# Side-chain chemistry at a nanobody interface with a coral protein

A site that combines charged helices with a loop bearing nonpolar side chains poses a double problem: a binder must bury greasy surface while leaving nearby charges and backbone groups in reach of a partner or of water. Here the site belongs to a caspase recruitment domain-containing protein from stony corals (Scleractinia), possibly represented by only one domain, and the binder is a nanobody. All structures and binding effects are predictions, and none of these molecules has been made or assayed.

Target sequence: MDREERDLISENITQLVEDVIPVDMLPYLPCLTKSDKEKIKCEETNHGSMRAAQELIDRLFRRRNSFRQFIEALCETGCRHLAEQLCPLQFHEGNEQENVIRDERDDRTQGMIVADFSTQIALDDVNQA

Starting nanobody: QVQLQESGGGLVQPGGSLRLSCIASGRTDDVYAMGWFRQVPGKERTFVSGINLWIDTTYYVNSVKGRFTISRDRAKNTVYLQMNSLKPEDTAVYYCAAGDNVTKRTYWGQGTQVTVSS

Modelled complex:
């Protein structure tokens, strides 16, 4: 799991460890090894659900392609609201030198348009009922 | 490493409809977001609609809400923008965009012209 993804999870850690159902998520997490899954099950049996949630997150941090699987597993286990918090719609400024949205302002303005996308949607358009 | 091909633009009368398509190809496994932007000559490219492909949440700017619908076909790696009740103000070049979670890049299509005129 990359640094930006780990930071995002860490910023939400209190709600995550309270709300997630670690053992129920395991079938949706092929990135975890058998040993990871057994450790998480053991933590739940011995120390309860919040300790198992912390162990789950620690194991996910150590695995490749774990962030997407975690987001999808949250949706599958009744925690869609957490998936939406962790993975809002946004478009990232890439490593390419030229974005096609260039104007007279600097390139950060074009990156901010993409970054501000989620904020603007949240104020105006997100989940419009 | 992601290529986008738009289609479905054209000339339409006010109140008419168009359906835009965007096919993603190449290394698409880490594409988490696709959407549509539009640009009028001399102005900035602005967001129209988007979809998060991991959780299927859709997004719209206020000016198109209720008139435009974004959807996707997972099997075809294709995103659609159904544009109904078109107004002259919707006249623009429409660009498909794709966000890649691994490269942290936004990839762009070449654009398709939408013209709403009598």
């Amino acid at each position: 799991m990359d640094r930006e993804e780990r930071d995002l999870i860490s910023e939400n850690i209190t709600q995550l460890v309270e709300d997630v159902i670690p053992v129920d998520m395991l079938p949706y997490l092929p990135c975890l090894t058998k040993s990871d899954k057994e450790k998480i099950k053991c933590e739940e049996t011995n120390h309860g659900s919040m300790r198992a949630a912390q162990e789950l997150i620690d194991r996910l941090f150590r695995r490749r392609n774990s962030f997407r699987q975690f987001i999808e597993a949250l949706c599958e286990t009744g925690c869609r609201h957490l998936a939406e918090q962790l993975c809002p719609l946004q478009f990232h400024e890439g490593n390419e030198q030229e974005n096609v949205i260039r104007d007279e302002r600097d390139d950060r303005t074009q990156g901010m348009i993409v970054a501000d996308f989620s904020t603007q949607i949240a104020l105006d358009d997100v989940n419009q009922a | 490493q992601v290529q986008l091909q738009e289609s479905g633009g054209g000339l339409v009368q006010p109140g008419g409809s168009l359906r835009l398509s965007c096919i993603a190809s190449g290394r698409t496994d880490d594409v988490y977001a696709m959407g549509w932007f539009r640009q009028v000559p001399g102005k900035e490219r602005t967001f129209v609609s988007g979809i998060n492909l991991w959780i299927d949440t859709t997004y719209y700017v206020n000016s198109v809400k209720g008139r435009f619908t974004i959807s996707r076909d997972r099997a075809k790696n294709t995103v659609y923008l159904q544009m109904n009740s078109l107004k002259p103000e919707d006249t623009a070049v429409y660009y498909c965009a794709a966000g890649d979670n691994v490269t942290k890049r936004t990839y762009w299509g070449q654009g398709t012209q939408v013209t709403v005129s009598s």

Numbering runs sequentially along each chain, without an antibody scheme. Target residues are labelled as such, and all others belong to the nanobody. Each variant is built on and compared with the parent sequence, meaning the best design up to that point.

## CDR2 and the edges of the site

Ile55→Ser + Gly99→Ser is computed to be strongly unfavorable. In the parent, Ile55 of CDR2 rests against target Cys75 and Glu84 and hydrogen-bonds through its backbone to target Arg80, while Gly99 of CDR3 only grazes target Phe91. Serine offers far less nonpolar surface than isoleucine, but the variant has no reliable pose in which to check the consequences.

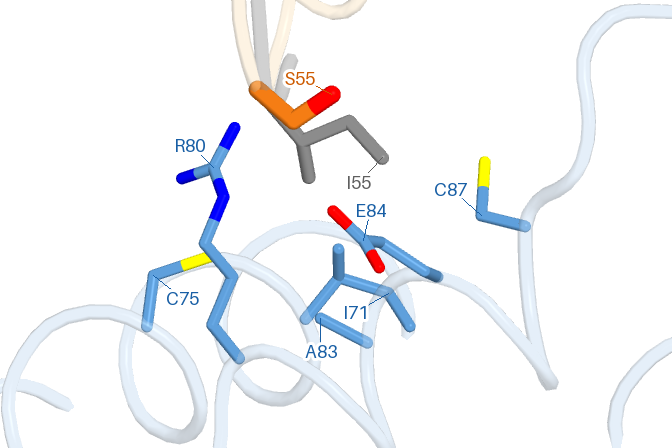
Ile55→Ser, superposed on the parent's pose near target Cys75, Arg80 and Glu84, with the old side chain gray, the new one orange and target residues blue. Only one of the repeated predictions is pictured each time, with dashes for its possible hydrogen bonds; the description keeps to bonds found in a majority of the models.

With Asn52→Ser + Tyr59→Leu, the modelled interaction gets much weaker. Asn52 hydrogen-bonds to the backbone of target Cys87, a bond the shorter serine does not make. Leu59 still meets target Leu89 but gives up tyrosine's contact with target Val126. The binder shifts, and framework Phe47 also leaves target Leu89, suggesting a looser grip on the loop.

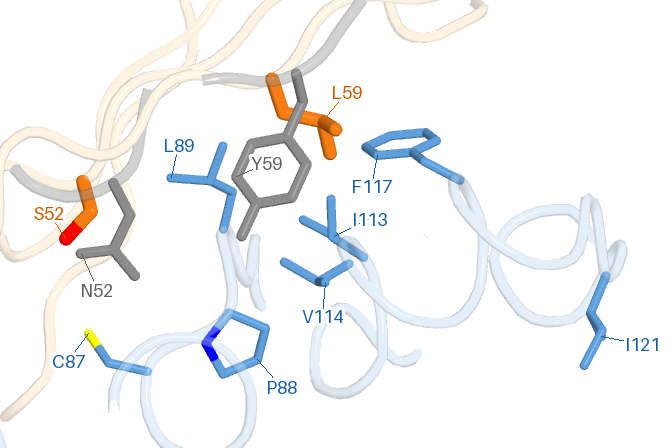
Asn52→Ser and Tyr59→Leu near target Cys87, Pro88 and Leu89.

Asp29→His + Lys104→Leu is a much poorer predicted binder. His29 in CDR1 gains a backbone hydrogen bond to target Arg68. In CDR3, however, Lys104's salt bridges to target Asp2 and Glu4 disappear, along with its backbone bond to target Gly94, and leucine merely brushes target Gln120. The repositioned binder also loses the bond from Asn101 to target Glu5, so these polar losses may outweigh the gain.

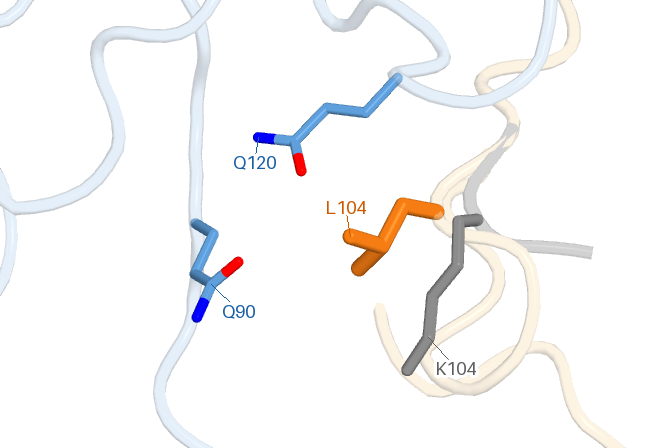
Lys104→Leu near target Gln90 and Gln120, with the parent superposed on the new pose.

The pair Trp54→Phe + Arg105→Glu is computed to be unfavorable. Trp54 in CDR2 lies against target Phe67, Arg68, Ile71 and Cys87, of which the smaller phenyl ring retains only Arg68 and Cys87. Reversing the charge at CDR3 position 105 removes a salt bridge to target Glu96 and packing on target Gly94 and Asn95. Either loss could matter.

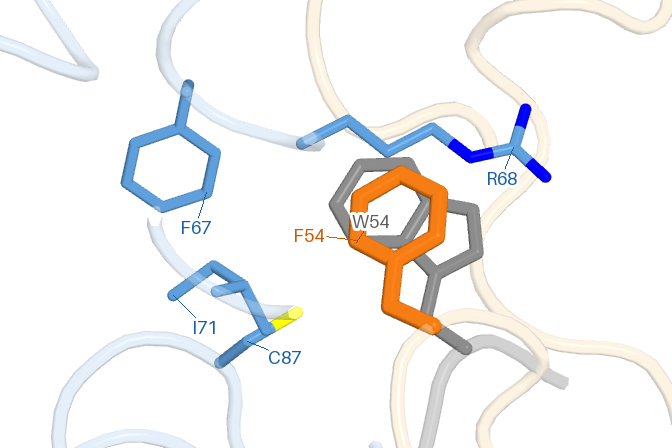
Trp54→Phe beside target Phe67, Arg68, Ile71 and Cys87.

The modelled interaction becomes far weaker with Trp54→Asp + Tyr59→Lys, and no dependable pose emerges. Both substitutions put a charge where an aromatic ring covers largely nonpolar surface, including target Phe67 and Ile71 for Trp54 and target Leu89 and Val126 for Tyr59. Stripping water from those charges would probably be costly.

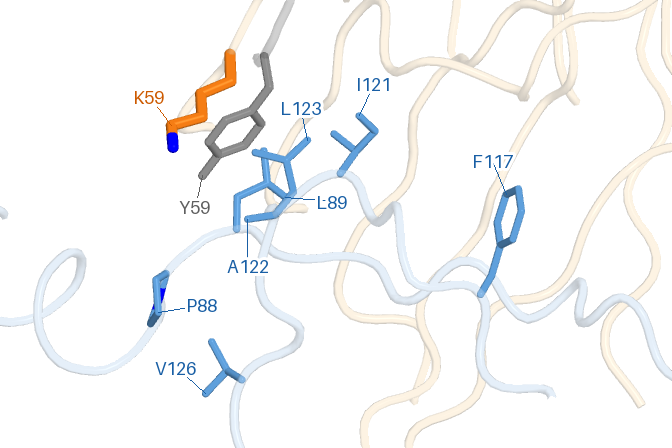
Tyr59→Lys near target Leu89, Ile121 and Val126.

## The target loop and its flanking helices

Ile55→Pro + Thr106→Ser gives a far poorer predicted binder, whose placement is uncertain. Proline constrains the backbone and lacks an amide hydrogen, which could disturb the CDR2 contact with target Arg80. In CDR3, Thr106 packs against target Phe91 and hydrogen-bonds to the backbone of target His92. Serine keeps the hydroxyl but lacks the methyl group that may support this packing.

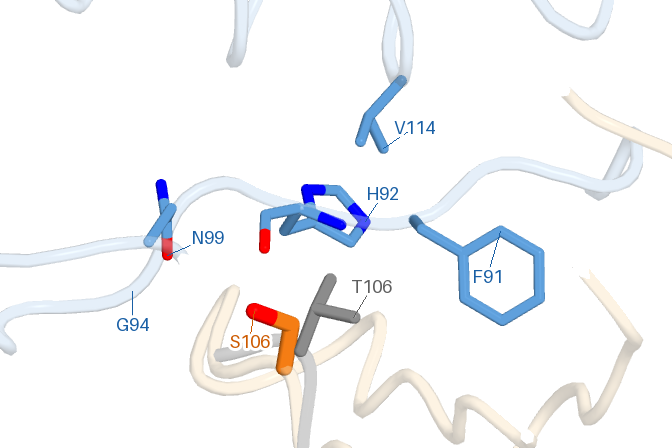
Thr106→Ser near target Phe91 and His92, with the variant superposed on the parent's pose.

For Tyr32→His + Ala97→Met, the computed effect is very unfavorable, and the complex cannot be placed with confidence. Tyr32 in CDR1 touches target Cys87 and bonds to the backbone of target Gln90, which the shorter histidine may not reach. Ala97, at the base of CDR3, already abuts target Phe91, so methionine may crowd that ring.

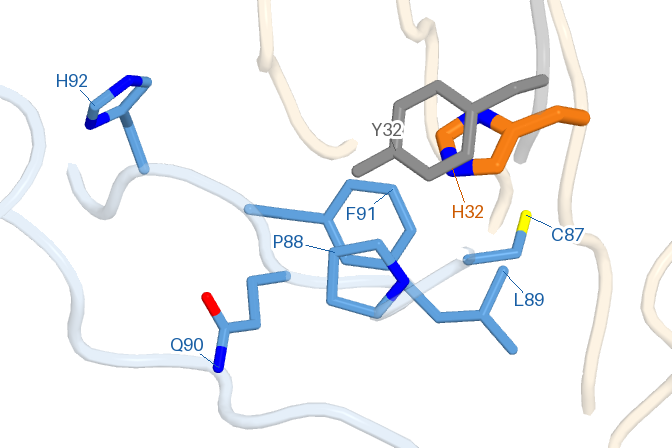
Tyr32→His beside the target loop from Cys87 to His92.

Ile51→Met + Trp54→Met makes the modelled interaction weaker. Position 51 hardly reaches target Leu89 with either side chain. Met54 keeps target Arg68, Ile71 and Cys87 but, like phenylalanine, misses target Phe67, suggesting that tryptophan's broad ring fits better. As the pose moves, Tyr32 loses its bond to target Gln90, and Asn101 trades target Glu5 for the backbone of target Pro88.

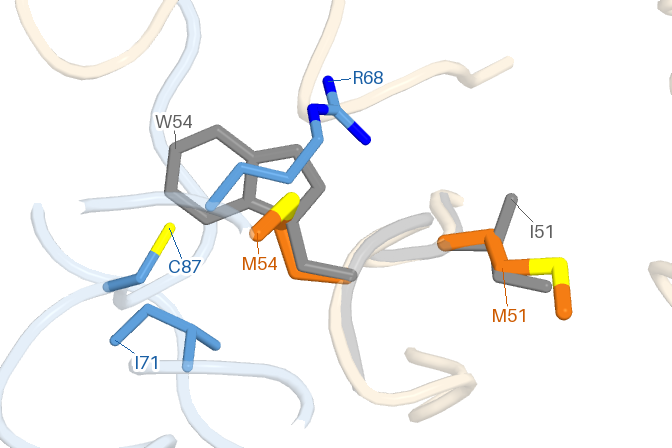
Ile51→Met and Trp54→Met, with target Arg68, Ile71 and Cys87 drawn and the parent superposed on the new pose.

## CDR3 and neighboring CDR positions

Gly99→Ser + Arg105→Glu is a better predicted binder and becomes the parent sequence. In an adjusted pose, Ser99 hydrogen-bonds to the backbone of target Gln90, while Glu105 has no persistent target contact. The new bond plausibly helps, although neither substitution is tried alone. Each appeared earlier in an unfavorable pair, which now casts suspicion on their partners, Ile55→Ser and Trp54→Phe.

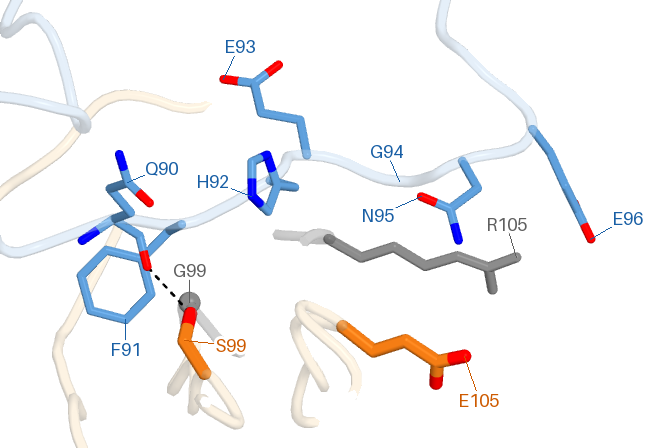
Gly99→Ser and Arg105→Glu along the target segment from Gln90 to Glu96.

Met34→Phe + Thr57→Pro is computed to be highly unfavorable. Phe34, beside Ala33 in CDR1, remains at the margin of the interface, just skimming target Leu89 and Phe91. Thr57 in CDR2 hydrogen-bonds to target Arg80 and Glu84, and proline does not. The pose shifts and framework Phe37 leaves target Phe117, possibly because the rigid or bulky replacements distort the nanobody's surface.

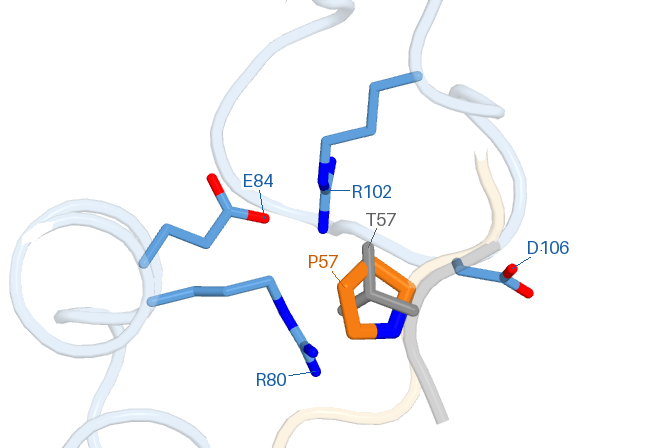
Thr57→Pro near target Arg80 and Glu84, with the parent superposed on the new pose.

With Gly50→Phe + Thr57→Ile, the modelled interaction weakens sharply. Phe50, at the start of CDR2, adds packing against target Leu89, Phe91 and Phe117, while Ile57 replaces threonine's hydrogen bonds with packing on target Glu84. The added bulk seems to displace existing contacts: the binder moves, Phe47 loses target Leu89, and Tyr32 slides from target Cys87 to Pro88.

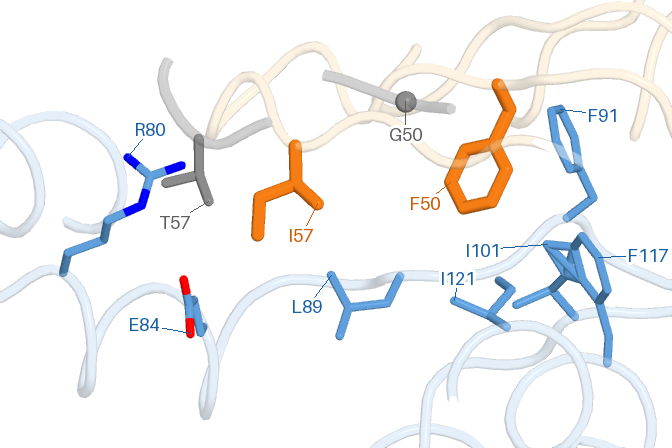
Gly50→Phe and Thr57→Ile with target Arg80, Glu84, Leu89, Phe91 and Phe117.

Thr57→Ser + Asn101→Phe is computed to be favorable, and both substitutions are carried forward. Phe101 in CDR3 exchanges a hydrogen bond to target Glu5 for packing against target Glu5, Phe67 and Cys87. Ser57 no longer bonds to target Arg80 or Glu84, and Lys104 loses its salt bridge to target Glu4. Burial of the new ring probably more than repays these losses.

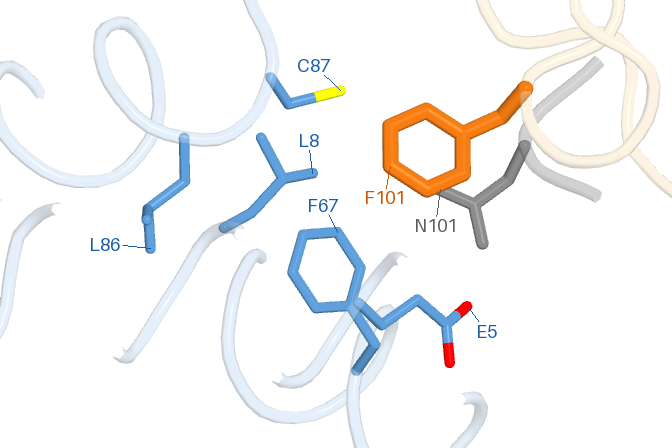
Asn101→Phe near target Glu5, Leu8, Phe67 and Cys87.

Ala97→Tyr + Ser99→Val yields a much poorer predicted binder. Tyr97 still touches target Phe91, but valine has no hydroxyl and the bond to target Gln90 is gone. The binder reorients, forming framework contacts with target Glu96 while Ala33 and Phe47 release target Phe91 and Leu89, respectively. Crowding at position 97 would fit both this result and the methionine variant.

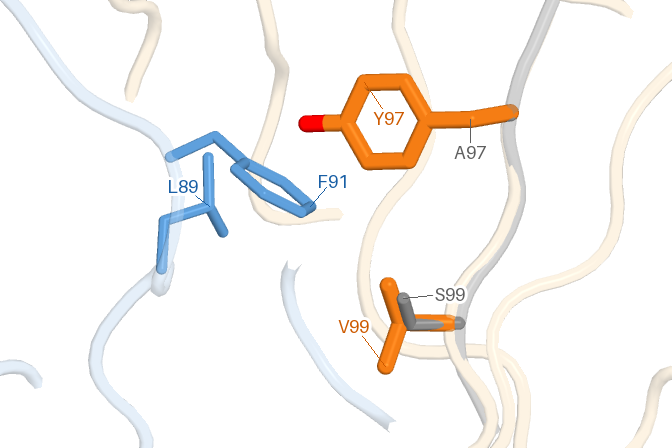
Ala97→Tyr and Ser99→Val near target Leu89 and Phe91, with the parent superposed on the new pose.

## The helical face and the adjoining loop

Tyr32→Pro + Ile55→Asn leaves the modelled interaction far weaker, with no trustworthy pose. In the current parent, Tyr32 bonds to the backbone of target Pro88 and Gln90, and Ile55 nestles among target Ile71, Cys75, Arg80, Ala83 and Glu84. Proline cannot donate a hydrogen bond, and asparagine's polar amide is probably a poor match for isoleucine's niche.

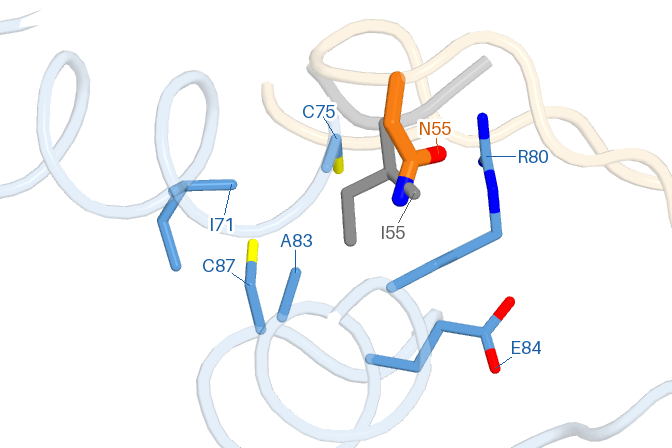
Ile55→Asn among target Ile71, Cys75, Arg80, Ala83 and Glu84, with the variant superposed on the parent's pose.

The combination Ala33→Thr + Phe101→Met is computed to be strongly unfavorable. Thr33 keeps alanine's contacts with target Leu89 and Phe91 and bonds to the backbone of target Gln90, but Tyr32 loses its own bond there as the pose changes. Met101 retains target Phe67 and Cys87 without reaching target Glu5. Crowding at 33 or loss of the flat ring at 101 could be responsible.

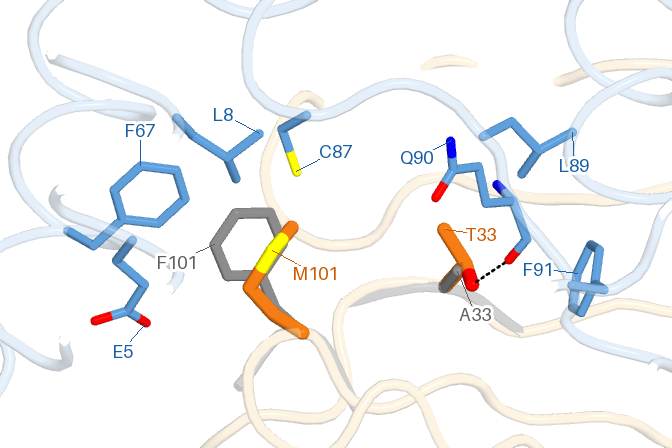
Ala33→Thr and Phe101→Met with target Glu5, Phe67, Cys87, Leu89, Gln90 and Phe91, the parent superposed on the new pose.

With Asp56→Gly + Phe101→Trp, the modelled interaction gets stronger, and both substitutions are kept. Trp101 preserves phenylalanine's packing, extends it to target Leu8 and hydrogen-bonds to target Glu5, apparently uniting the advantages of asparagine and phenylalanine. Position 56 in CDR2 makes little contact with target Arg80 before or after. Glycine's flexibility may still contribute, since neighboring Ser57 now bonds to target Glu84 in the shifted pose.

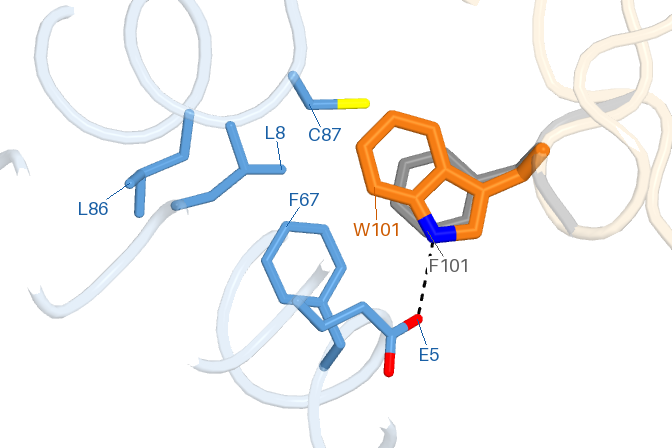
Phe101→Trp beside target Glu5, Leu8, Phe67 and Cys87, with the parent superposed on the new pose.

## What the target asks of a binder

The best design carries Asp56→Gly + Thr57→Ser + Gly99→Ser + Asn101→Trp + Arg105→Glu. It is a much better predicted binder than the starting nanobody, and its interface is modelled with confidence.

Final nanobody: QVQLQESGGGLVQPGGSLRLSCIASGRTDDVYAMGWFRQVPGKERTFVSGINLWIGSTYYVNSVKGRFTISRDRAKNTVYLQMNSLKPEDTAVYYCAASDWVTKETYWGQGTQVTVSS

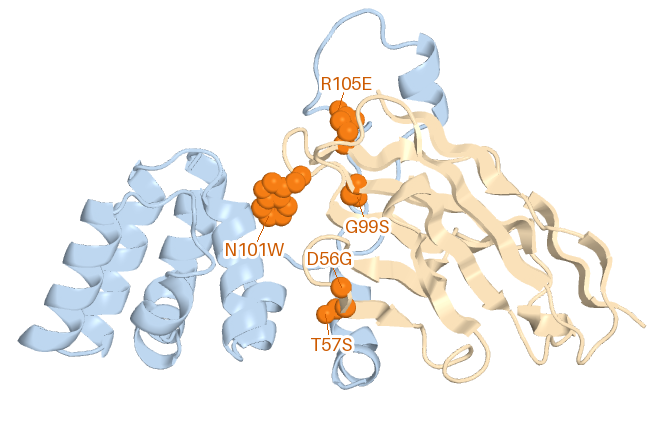
The whole final complex, with the target pale blue, the binder pale orange and side chains that differ from the start as orange spheres.

Because substitutions come in pairs, preferences at single positions are inferences. On the helical face, the predictions favor broad aromatic rings: Trp54 over target Phe67, Arg68 and Cys87, and Trp101 against target Leu8 and Phe67, with a hydrogen bond to target Glu5. They also favor a branched nonpolar side chain at 55, between target Ile71, Cys75 and Ala83, with a small hydroxyl-bearing residue at 57 near target Glu84.

Along the loop, the predictions favor polar groups that reach the target backbone, supplied by Tyr32, Asn52, Ser99 and Thr106. Target Leu89 and Phe91 are best accommodated by small residues at 33, 50 and 97, surrounded by aromatic Phe37, Phe47 and Tyr59.

The computed results argue against bulk at those small positions, smaller or charged replacements for Trp54 or Tyr59, polar residues at 55, and proline at 32, 55 or 57. Arg105's peripheral salt bridge appears dispensable, and added packing seems to pay only when the hold on the target loop survives.